Researcher: The starting design is a 79-residue minibinder against the iron-sulfur cluster assembly protein CyaY from Neisseriaceae.

Target: MMTESEFLQHSDRLFAHIEDKIDEAGLDFDCRLAGNVLTIEADDGTQIIVNRHTPNQELWIAAKSGGYHFSHQNGAWLATRDGSEFFAVLNQALSAAAGETAEIPPFSG

Starting design: SPEEEEQLELQDQLNYARVLFQQALNDAVKLQKRTGRKVPLKDFSKKLDKIIAANIKPKFVAEAKAVQAEYVAKLKKAQ

This is the structural model for those sequences.
Amino acid sequence: MMTESEFLQHSDRLFAHIEDKIDEAGLDFDCRLAGNVLTIEADDGTQIIVNRHTPNQELWIAAKSGGYHFSHQNGAWLATRDGSEFFAVLNQALSAAAGETAEIPPFSG
Amino acid sequence: SPEEEEQLELQDQLNYARVLFQQALNDAVKLQKRTGRKVPLKDFSKKLDKIIAANIKPKFVAEAKAVQAEYVAKLKKAQ
Repeated sequence: MMTESEFLQHSDRLFAHIEDKIDEAGLDFDCRLAGNVLTIEADDGTQIIVNRHTPNQELWIAAKSGGYHFSHQNGAWLATRDGSEFFAVLNQALSAAAGETAEIPPFSG
Repeated sequence: SPEEEEQLELQDQLNYARVLFQQALNDAVKLQKRTGRKVPLKDFSKKLDKIIAANIKPKFVAEAKAVQAEYVAKLKKAQ
């Protein structure tokens, strides 16, 4: 179980990892972080939202295909409704927005 | 039930729309502060139209447009 401080530190590093790896891979997305919301925008205006919800210690991915909420379980962010892994969901959203395979490596901490 | 599933999907789409519209509103307010000029409401509305077209499932566009009107009014109040 994480403290609020550990949650904020871990999610800060996760947001930085996402931005860094999108840039490193040369993926054609514009990333911006404002407070608790990381916005990832494709050329056509499609947007993927990665949000953190500190009171529940959850992450949220929202995309055209739907929304997923994640809790941290044994070193991984797993979707509360079906157990999907955070980066699997994020990479599916990135690929859908790009119209081709667009993936970044998972964050391990 | 199918009706409950569609209502949950609608809620997801409208929550997504609200996040996107709020960020566009924040950008417009920030631009007004930086330039000292009002962002024309028509230009803001067209930006939200583009956001809907790119991001909202066609079957929920009418509901998203109702939410859009709320955000245009919010910008008007911020002017």

How does it sit?

Modeller: Every structure and outcome here is a computed prediction, plausible but untested by experiment. The binder's first helix lies against the target's strands. Its Tyr16, Val19 and Leu20 share the target's Ile49 and together reach Trp60, Ala62 and nearby residues. Along that helix, Gln13 hydrogen-bonds to the backbone of target Lys64, Gln23 hydrogen-bonds to target Thr39, and Asp27 forms a salt bridge with target Arg32. From the second helix, Ala54 and Asn55 meet the target around Gly45 to Gln47. All mutations are in the binder, each made on the best design so far, the parent sequence.

Researcher: Give me a call on Tyr16 to Leu with Lys57 to Leu: keep, cut, or indifferent?

Modeller: Cut; predicted binding worsens. Tyr16 hydrogen-bonds to the target's Qln47 backbone and rests against its Ile49 and Ala62 through Lys64, while the binder's loop residue Lys57 only grazes the surface. The variant has no reliable placement. Leucine cannot supply that hydrogen bond, though either mutation could be responsible.

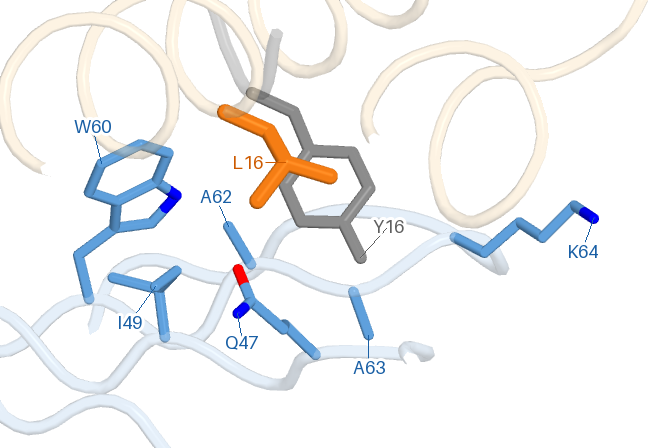
Tyr16 to Leu near target Gln47, Ile49 and Ala62, with the old side chain gray, the new one orange and target residues blue. Each close-up shows one of several predicted models, with close polar atoms joined by dashes; the discussion ignores those that don't recur across predictions.

Researcher: In which direction does Asn55 to Val push binding?

Modeller: Sharply downward, in the prediction. Asn55 hydrogen-bonds to the backbone of target Gly45 and Gln47 and leans on Thr46. With valine, the binder's position becomes uncertain. Exposed strand backbone probably needs a polar partner here, and valine has no amide to offer.

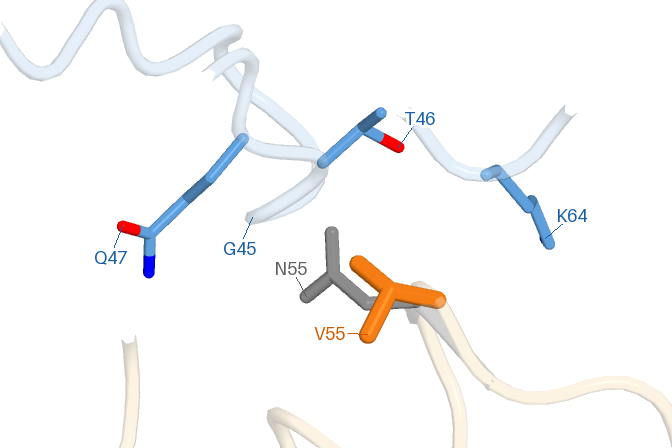
Asn55 to Val, overlaid on the parent's pose, beside target Gly45, Thr46 and Gln47.

Researcher: Up, down, or flat: how does Leu20 to Phe with Gln23 to Tyr affect binding?

Modeller: Far down, as modelled. Leu20 fits against target Gln47 and Ile49, and Gln23 bonds to target Thr39. No convincing complex emerges afterward. Aromatic rings on neighbouring helical turns may be too bulky against the sheet, but their effects cannot be separated.

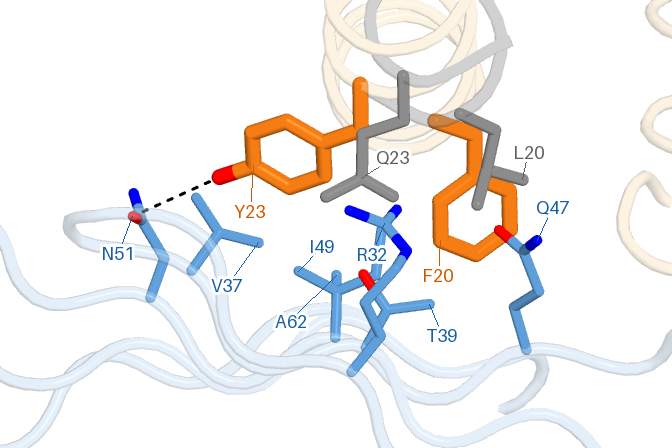
Leu20 to Phe and Gln23 to Tyr near target Thr39, Gln47 and Ile49.

Researcher: Keep, cut, or indifferent on Leu20 to Trp?

Modeller: Cut; binding is expected to weaken. Leucine's fit against target Gln47 and Ile49 gives way to an uncertain arrangement. Tryptophan is also hydrophobic, so the likely difficulty is its size and shape.

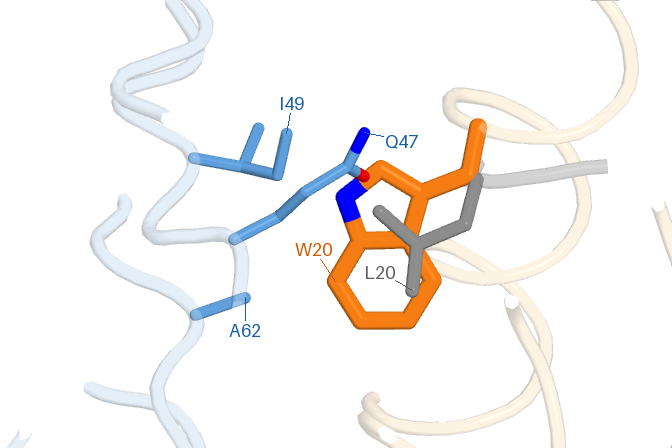
Leu20 to Trp beside target Gln47, Ile49 and Ala62.

Researcher: Which way do Gln13 to Glu and Ala54 to Asn push binding?

Modeller: Downward, by prediction. Gln13 bonds to the backbone of target Lys64, and Ala54 sits against target Gly45. The new contacts are unresolved. Glutamate cannot donate a hydrogen bond as glutamine can, which may matter, although this pair does not isolate it.

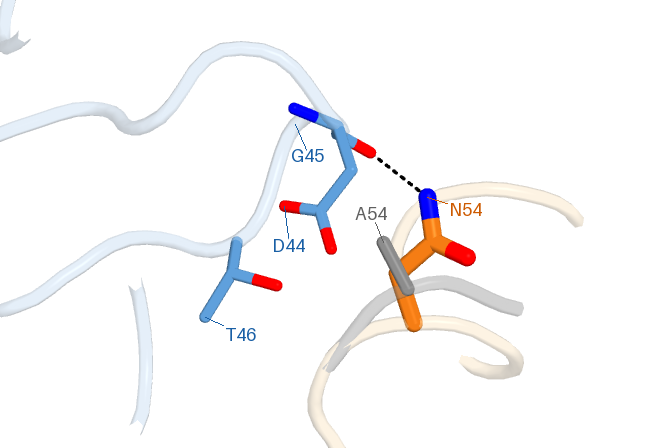
Ala54 to Asn beside target Asp44, Gly45 and Thr46.

Researcher: Up, down, or flat for Tyr16 to Gln with Asp27 to Leu?

Modeller: Down, with a large predicted loss. The variant gives up both the ring at the centre of the interface and the charge that pairs with target Arg32, and it cannot be placed with confidence. Both losses plausibly contribute.

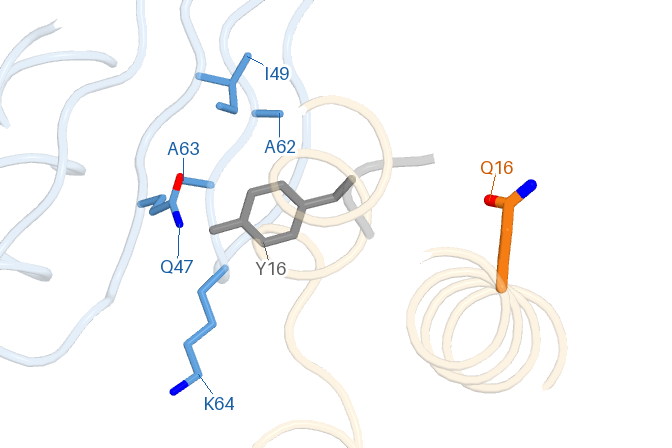
Tyr16 to Gln, overlaid on the parent's pose, near target Gln47, Ile49 and Ala62.

Researcher: What is your call on Tyr16 to Val alone?

Modeller: Cut; computed binding worsens. There is no dependable pose to inspect, but valine is probably too short to span target Ile49 and Ala62 through Lys64 as tyrosine does. Its side chain also cannot bond to the target's backbone.

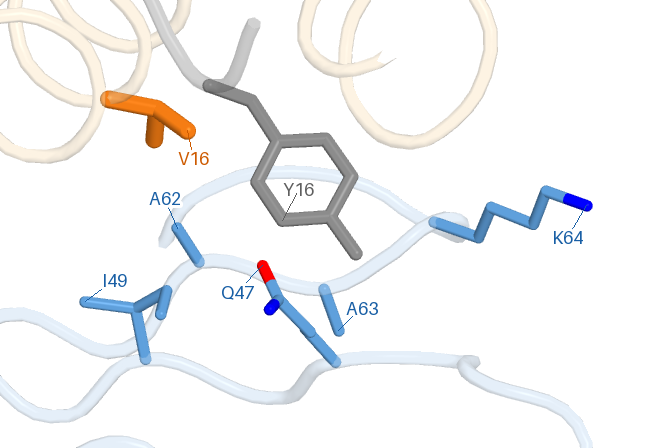
Tyr16 to Val near target Gln47, Ile49, Ala62 and Lys64.

Researcher: Where do Asn15 to Trp and Val19 to Trp take binding?

Modeller: Downward, the model suggests. Asn15 just brushes target Trp60, while Val19 nestles against target Ile49 and Trp60. The variant finds no clear seat, perhaps because the large rings crowd a place where valine already fits.

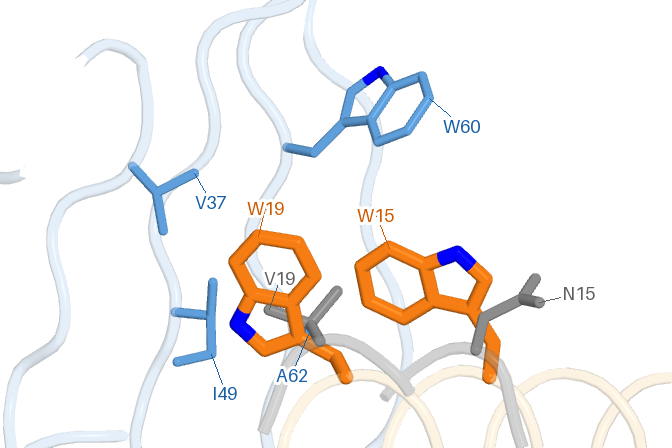
Asn15 to Trp and Val19 to Trp around target Ile49 and Trp60.

Researcher: Is Lys57 to Thr up, down, or flat?

Modeller: Down, as predicted. This loop lysine only skims target Lys64 and Ser65, yet with threonine the binding arrangement is in doubt. Such light contacts do not explain the loss.

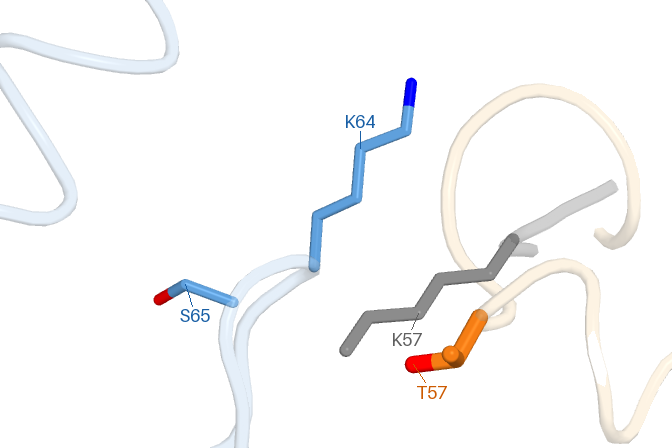
Lys57 to Thr beside target Lys64 and Ser65.

Researcher: Asp12 to Met with Ile56 to Gly: keep, cut, or indifferent?

Modeller: Cut; modelled binding weakens. Asp12 hardly reaches target Gly67, Ile56 hardly reaches target Lys64, and the variant's placement is unreliable. Glycine might loosen the binder's loop, but the contacts offer no clear cause.

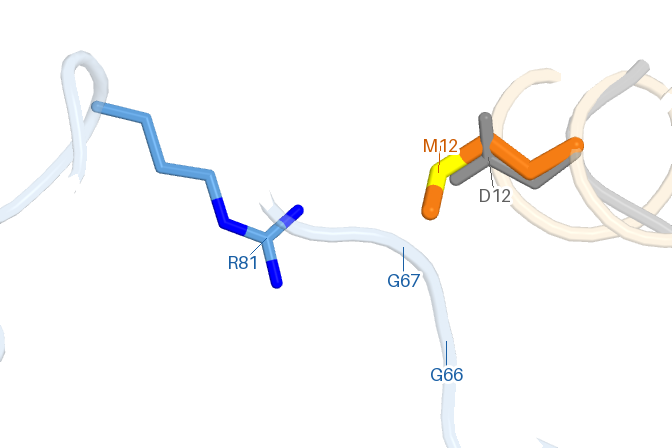
Asp12 to Met, overlaid on the parent's pose, near target Gly66, Gly67 and Arg81.

Researcher: In which direction do Asp27 to Glu and Lys57 to Tyr push binding?

Modeller: Nowhere; predicted binding stays about level. Glu27 preserves the salt bridge to target Arg32, and Tyr57 settles against target Lys64. Elsewhere, Gln23 trades its bond to target Thr39 for contact with target Val37, and Tyr16 loses target Ile49. Gains and losses may cancel, and the parent sequence stays unchanged.

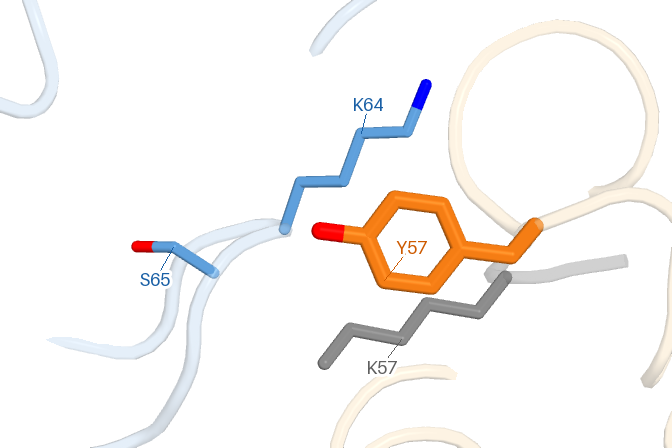
Lys57 to Tyr beside target Lys64 and Ser65.

Researcher: Answer with up, down, or flat for Leu20 to Val.

Modeller: Down, computationally. Leucine reaches target Gln47 and Ile49, whereas the valine variant has no trustworthy pose. Valine is shorter and less suited to a helix. Since tryptophan also fares worse, this site seems to prefer leucine's intermediate size.

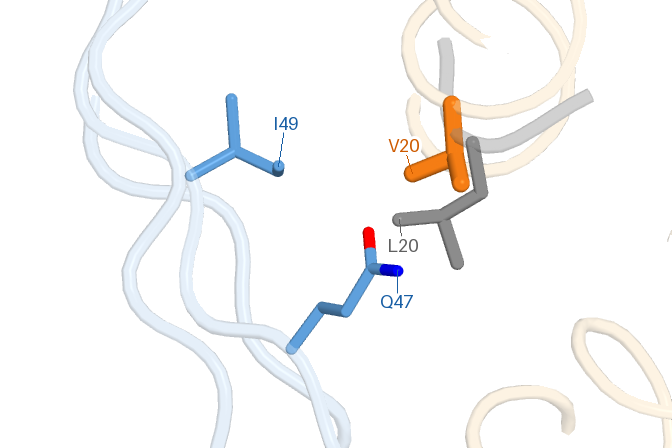
Leu20 to Val beside target Gln47 and Ile49.

Researcher: Your call on Tyr16 to Met with Gln23 to His?

Modeller: Cut; expected binding falls. The original residues hydrogen-bond to the target's Gln47 backbone and Thr39, respectively, and their replacements cannot be located reliably. Methionine is hydrophobic but lacks tyrosine's ring and hydroxyl, and histidine may not reproduce glutamine's bonding geometry.

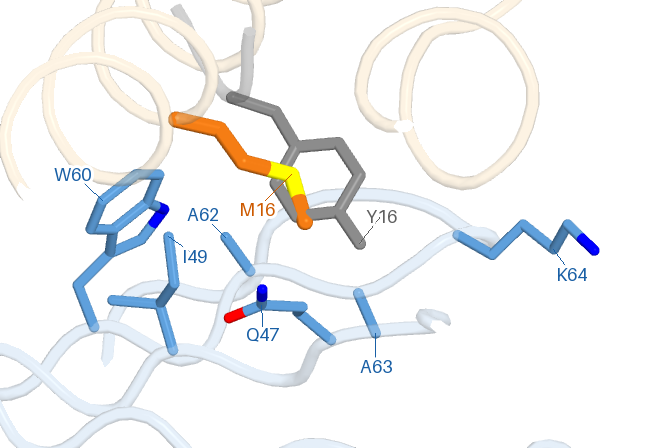
Tyr16 to Met near target Gln47, Ile49, Trp60 and Ala62.

Researcher: Which way does Gln23 to Tyr with Ile51 to Leu move binding?

Modeller: Downward, in the model. Ile51, in the second helix, has no steady target contact, so suspicion falls on replacing the amide that bonds to target Thr39 with a bulky ring. With paired mutations and no settled pose, that remains an inference.

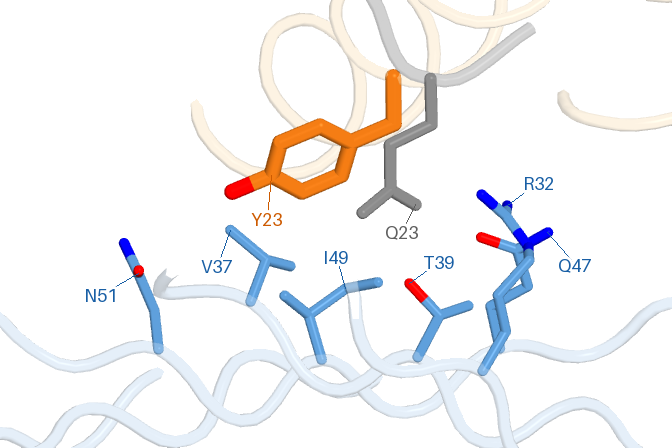
Gln23 to Tyr near target Arg32, Val37 and Thr39.

Researcher: Up, down, or flat for Ile51 to His with Ala54 to Asn?

Modeller: Flat, by prediction. His51 now brushes target Gln47. Asn54 retains alanine's contact with target Gly45 and its backbone hydrogen bond to target Lys64, while Tyr16 stops leaning on that lysine. Position 54 apparently has room for a larger side chain, but neither mutation is carried forward.

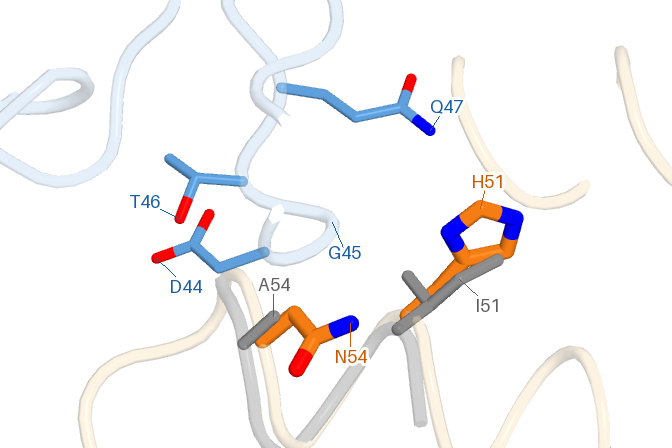
Ile51 to His and Ala54 to Asn near target Asp44 through Gln47.

Researcher: Keep, cut, or indifferent on Asp27 to Gln with Lys57 to His?

Modeller: Cut; predicted binding drops. Neutral glutamine cannot replace the salt bridge to target Arg32, and the complex becomes ill-defined. The tolerated glutamate variant suggests that charge matters, though the loop mutation could also contribute.

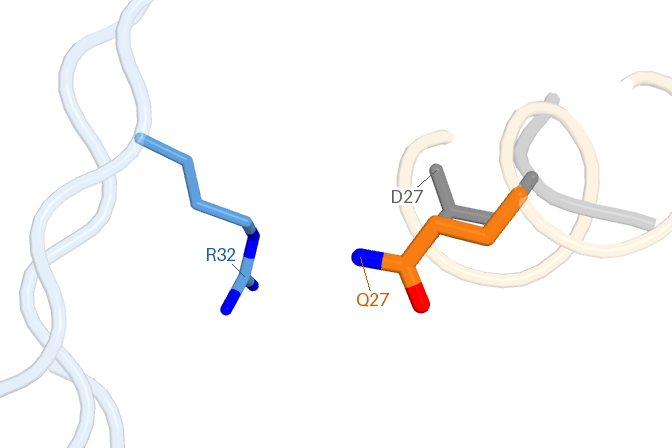
Asp27 to Gln beside target Arg32.

Researcher: In which direction do Leu8 to Ile and Gln23 to Asn push binding?

Modeller: Strongly upward, as computed, and this variant becomes the parent sequence. Position 8 has no steady target contact before or after, and Asn23 keeps the hydrogen bond to target Thr39. A shorter amide may make that bond with less flexibility to lose. Still, the unchanged contacts do not explain so large a gain, and neither mutation can take sole credit.

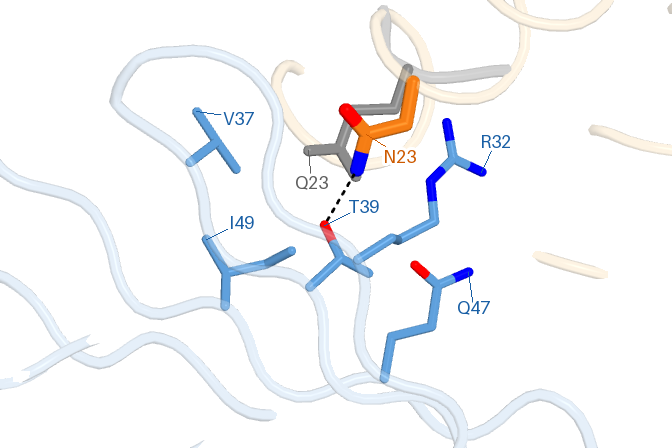
Gln23 to Asn near target Val37, Thr39 and Gln47.

Researcher: Up, down, or flat for Tyr16 to Thr on that parent sequence?

Modeller: Down, and the predicted fall is steep. No credible pose remains. Threonine has a hydroxyl, but it probably cannot reach the target's Gln47 backbone or cover the surface around target Ile49 and Ala62 as the ring does.

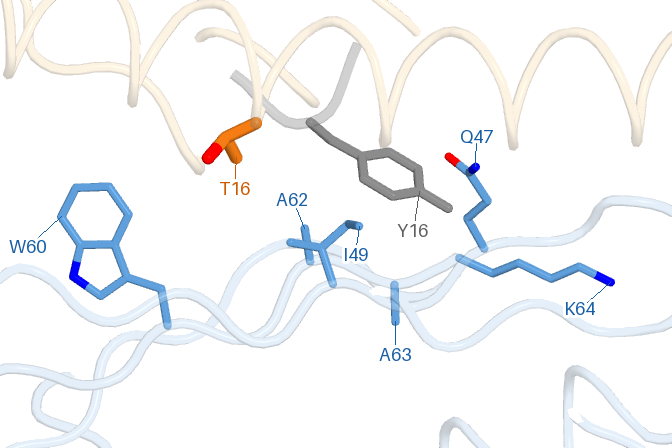
Tyr16 to Thr near target Gln47, Ile49 and Ala62.

Researcher: Give me a call on Ala54 to Lys.

Modeller: Keep; predicted binding improves. Alanine packs only against target Gly45. Lysine lies along the target's Asp44, Gly45 and Thr46 and forms a salt bridge with Asp44. Its length and positive charge appear to suit this acidic edge of the site.

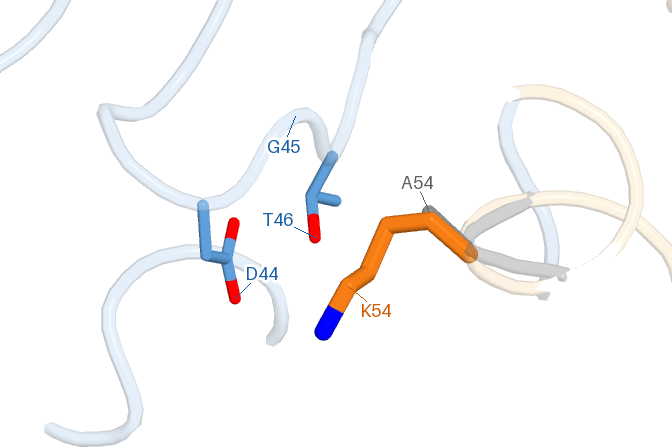
Ala54 to Lys beside target Asp44, Gly45 and Thr46.

Researcher: Which design is best overall?

Modeller: The one carrying Leu8 to Ile, Gln23 to Asn and Ala54 to Lys. It is predicted to bind far better than the start, with a confidently modelled interface.

Final design: SPEEEEQIELQDQLNYARVLFQNALNDAVKLQKRTGRKVPLKDFSKKLDKIIAKNIKPKFVAEAKAVQAEYVAKLKKAQ

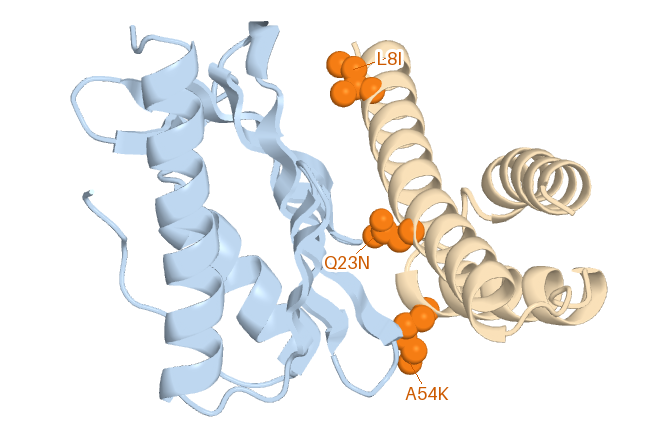
The final complex, with the target pale blue, the binder pale orange and the side chains that differ from the start as orange spheres.

Researcher: What does this target want from a binder?

Modeller: The predictions favor a closely fitted hydrophobic centre, with binder Tyr16, Val19 and Leu20 over the target's Ile49, Trp60 and Ala62. Tyrosine supplies both a broad ring and a hydrogen bond to the target's backbone, and position 20 does best with medium-sized leucine.

Around that centre, they favor amides on the binder: Gln13 for the target's Lys64 backbone, Asn23 for its Thr39, and Asn55 for its Gly45 and Gln47 backbone. Complementary charges complete the site, with an acid at position 27 facing target Arg32 and lysine at 54 facing target Asp44. Binder Asn15 and Lys57 end up resting on target Trp60 and on target Lys64 and Ser65, respectively.

They disfavor shrinking Tyr16, resizing Leu20, and putting valine at 55 or threonine at 57. On the weaker evidence of paired mutations, they also argue against bulky rings at 15, 19 and 23, and against removing the negative charge at 27.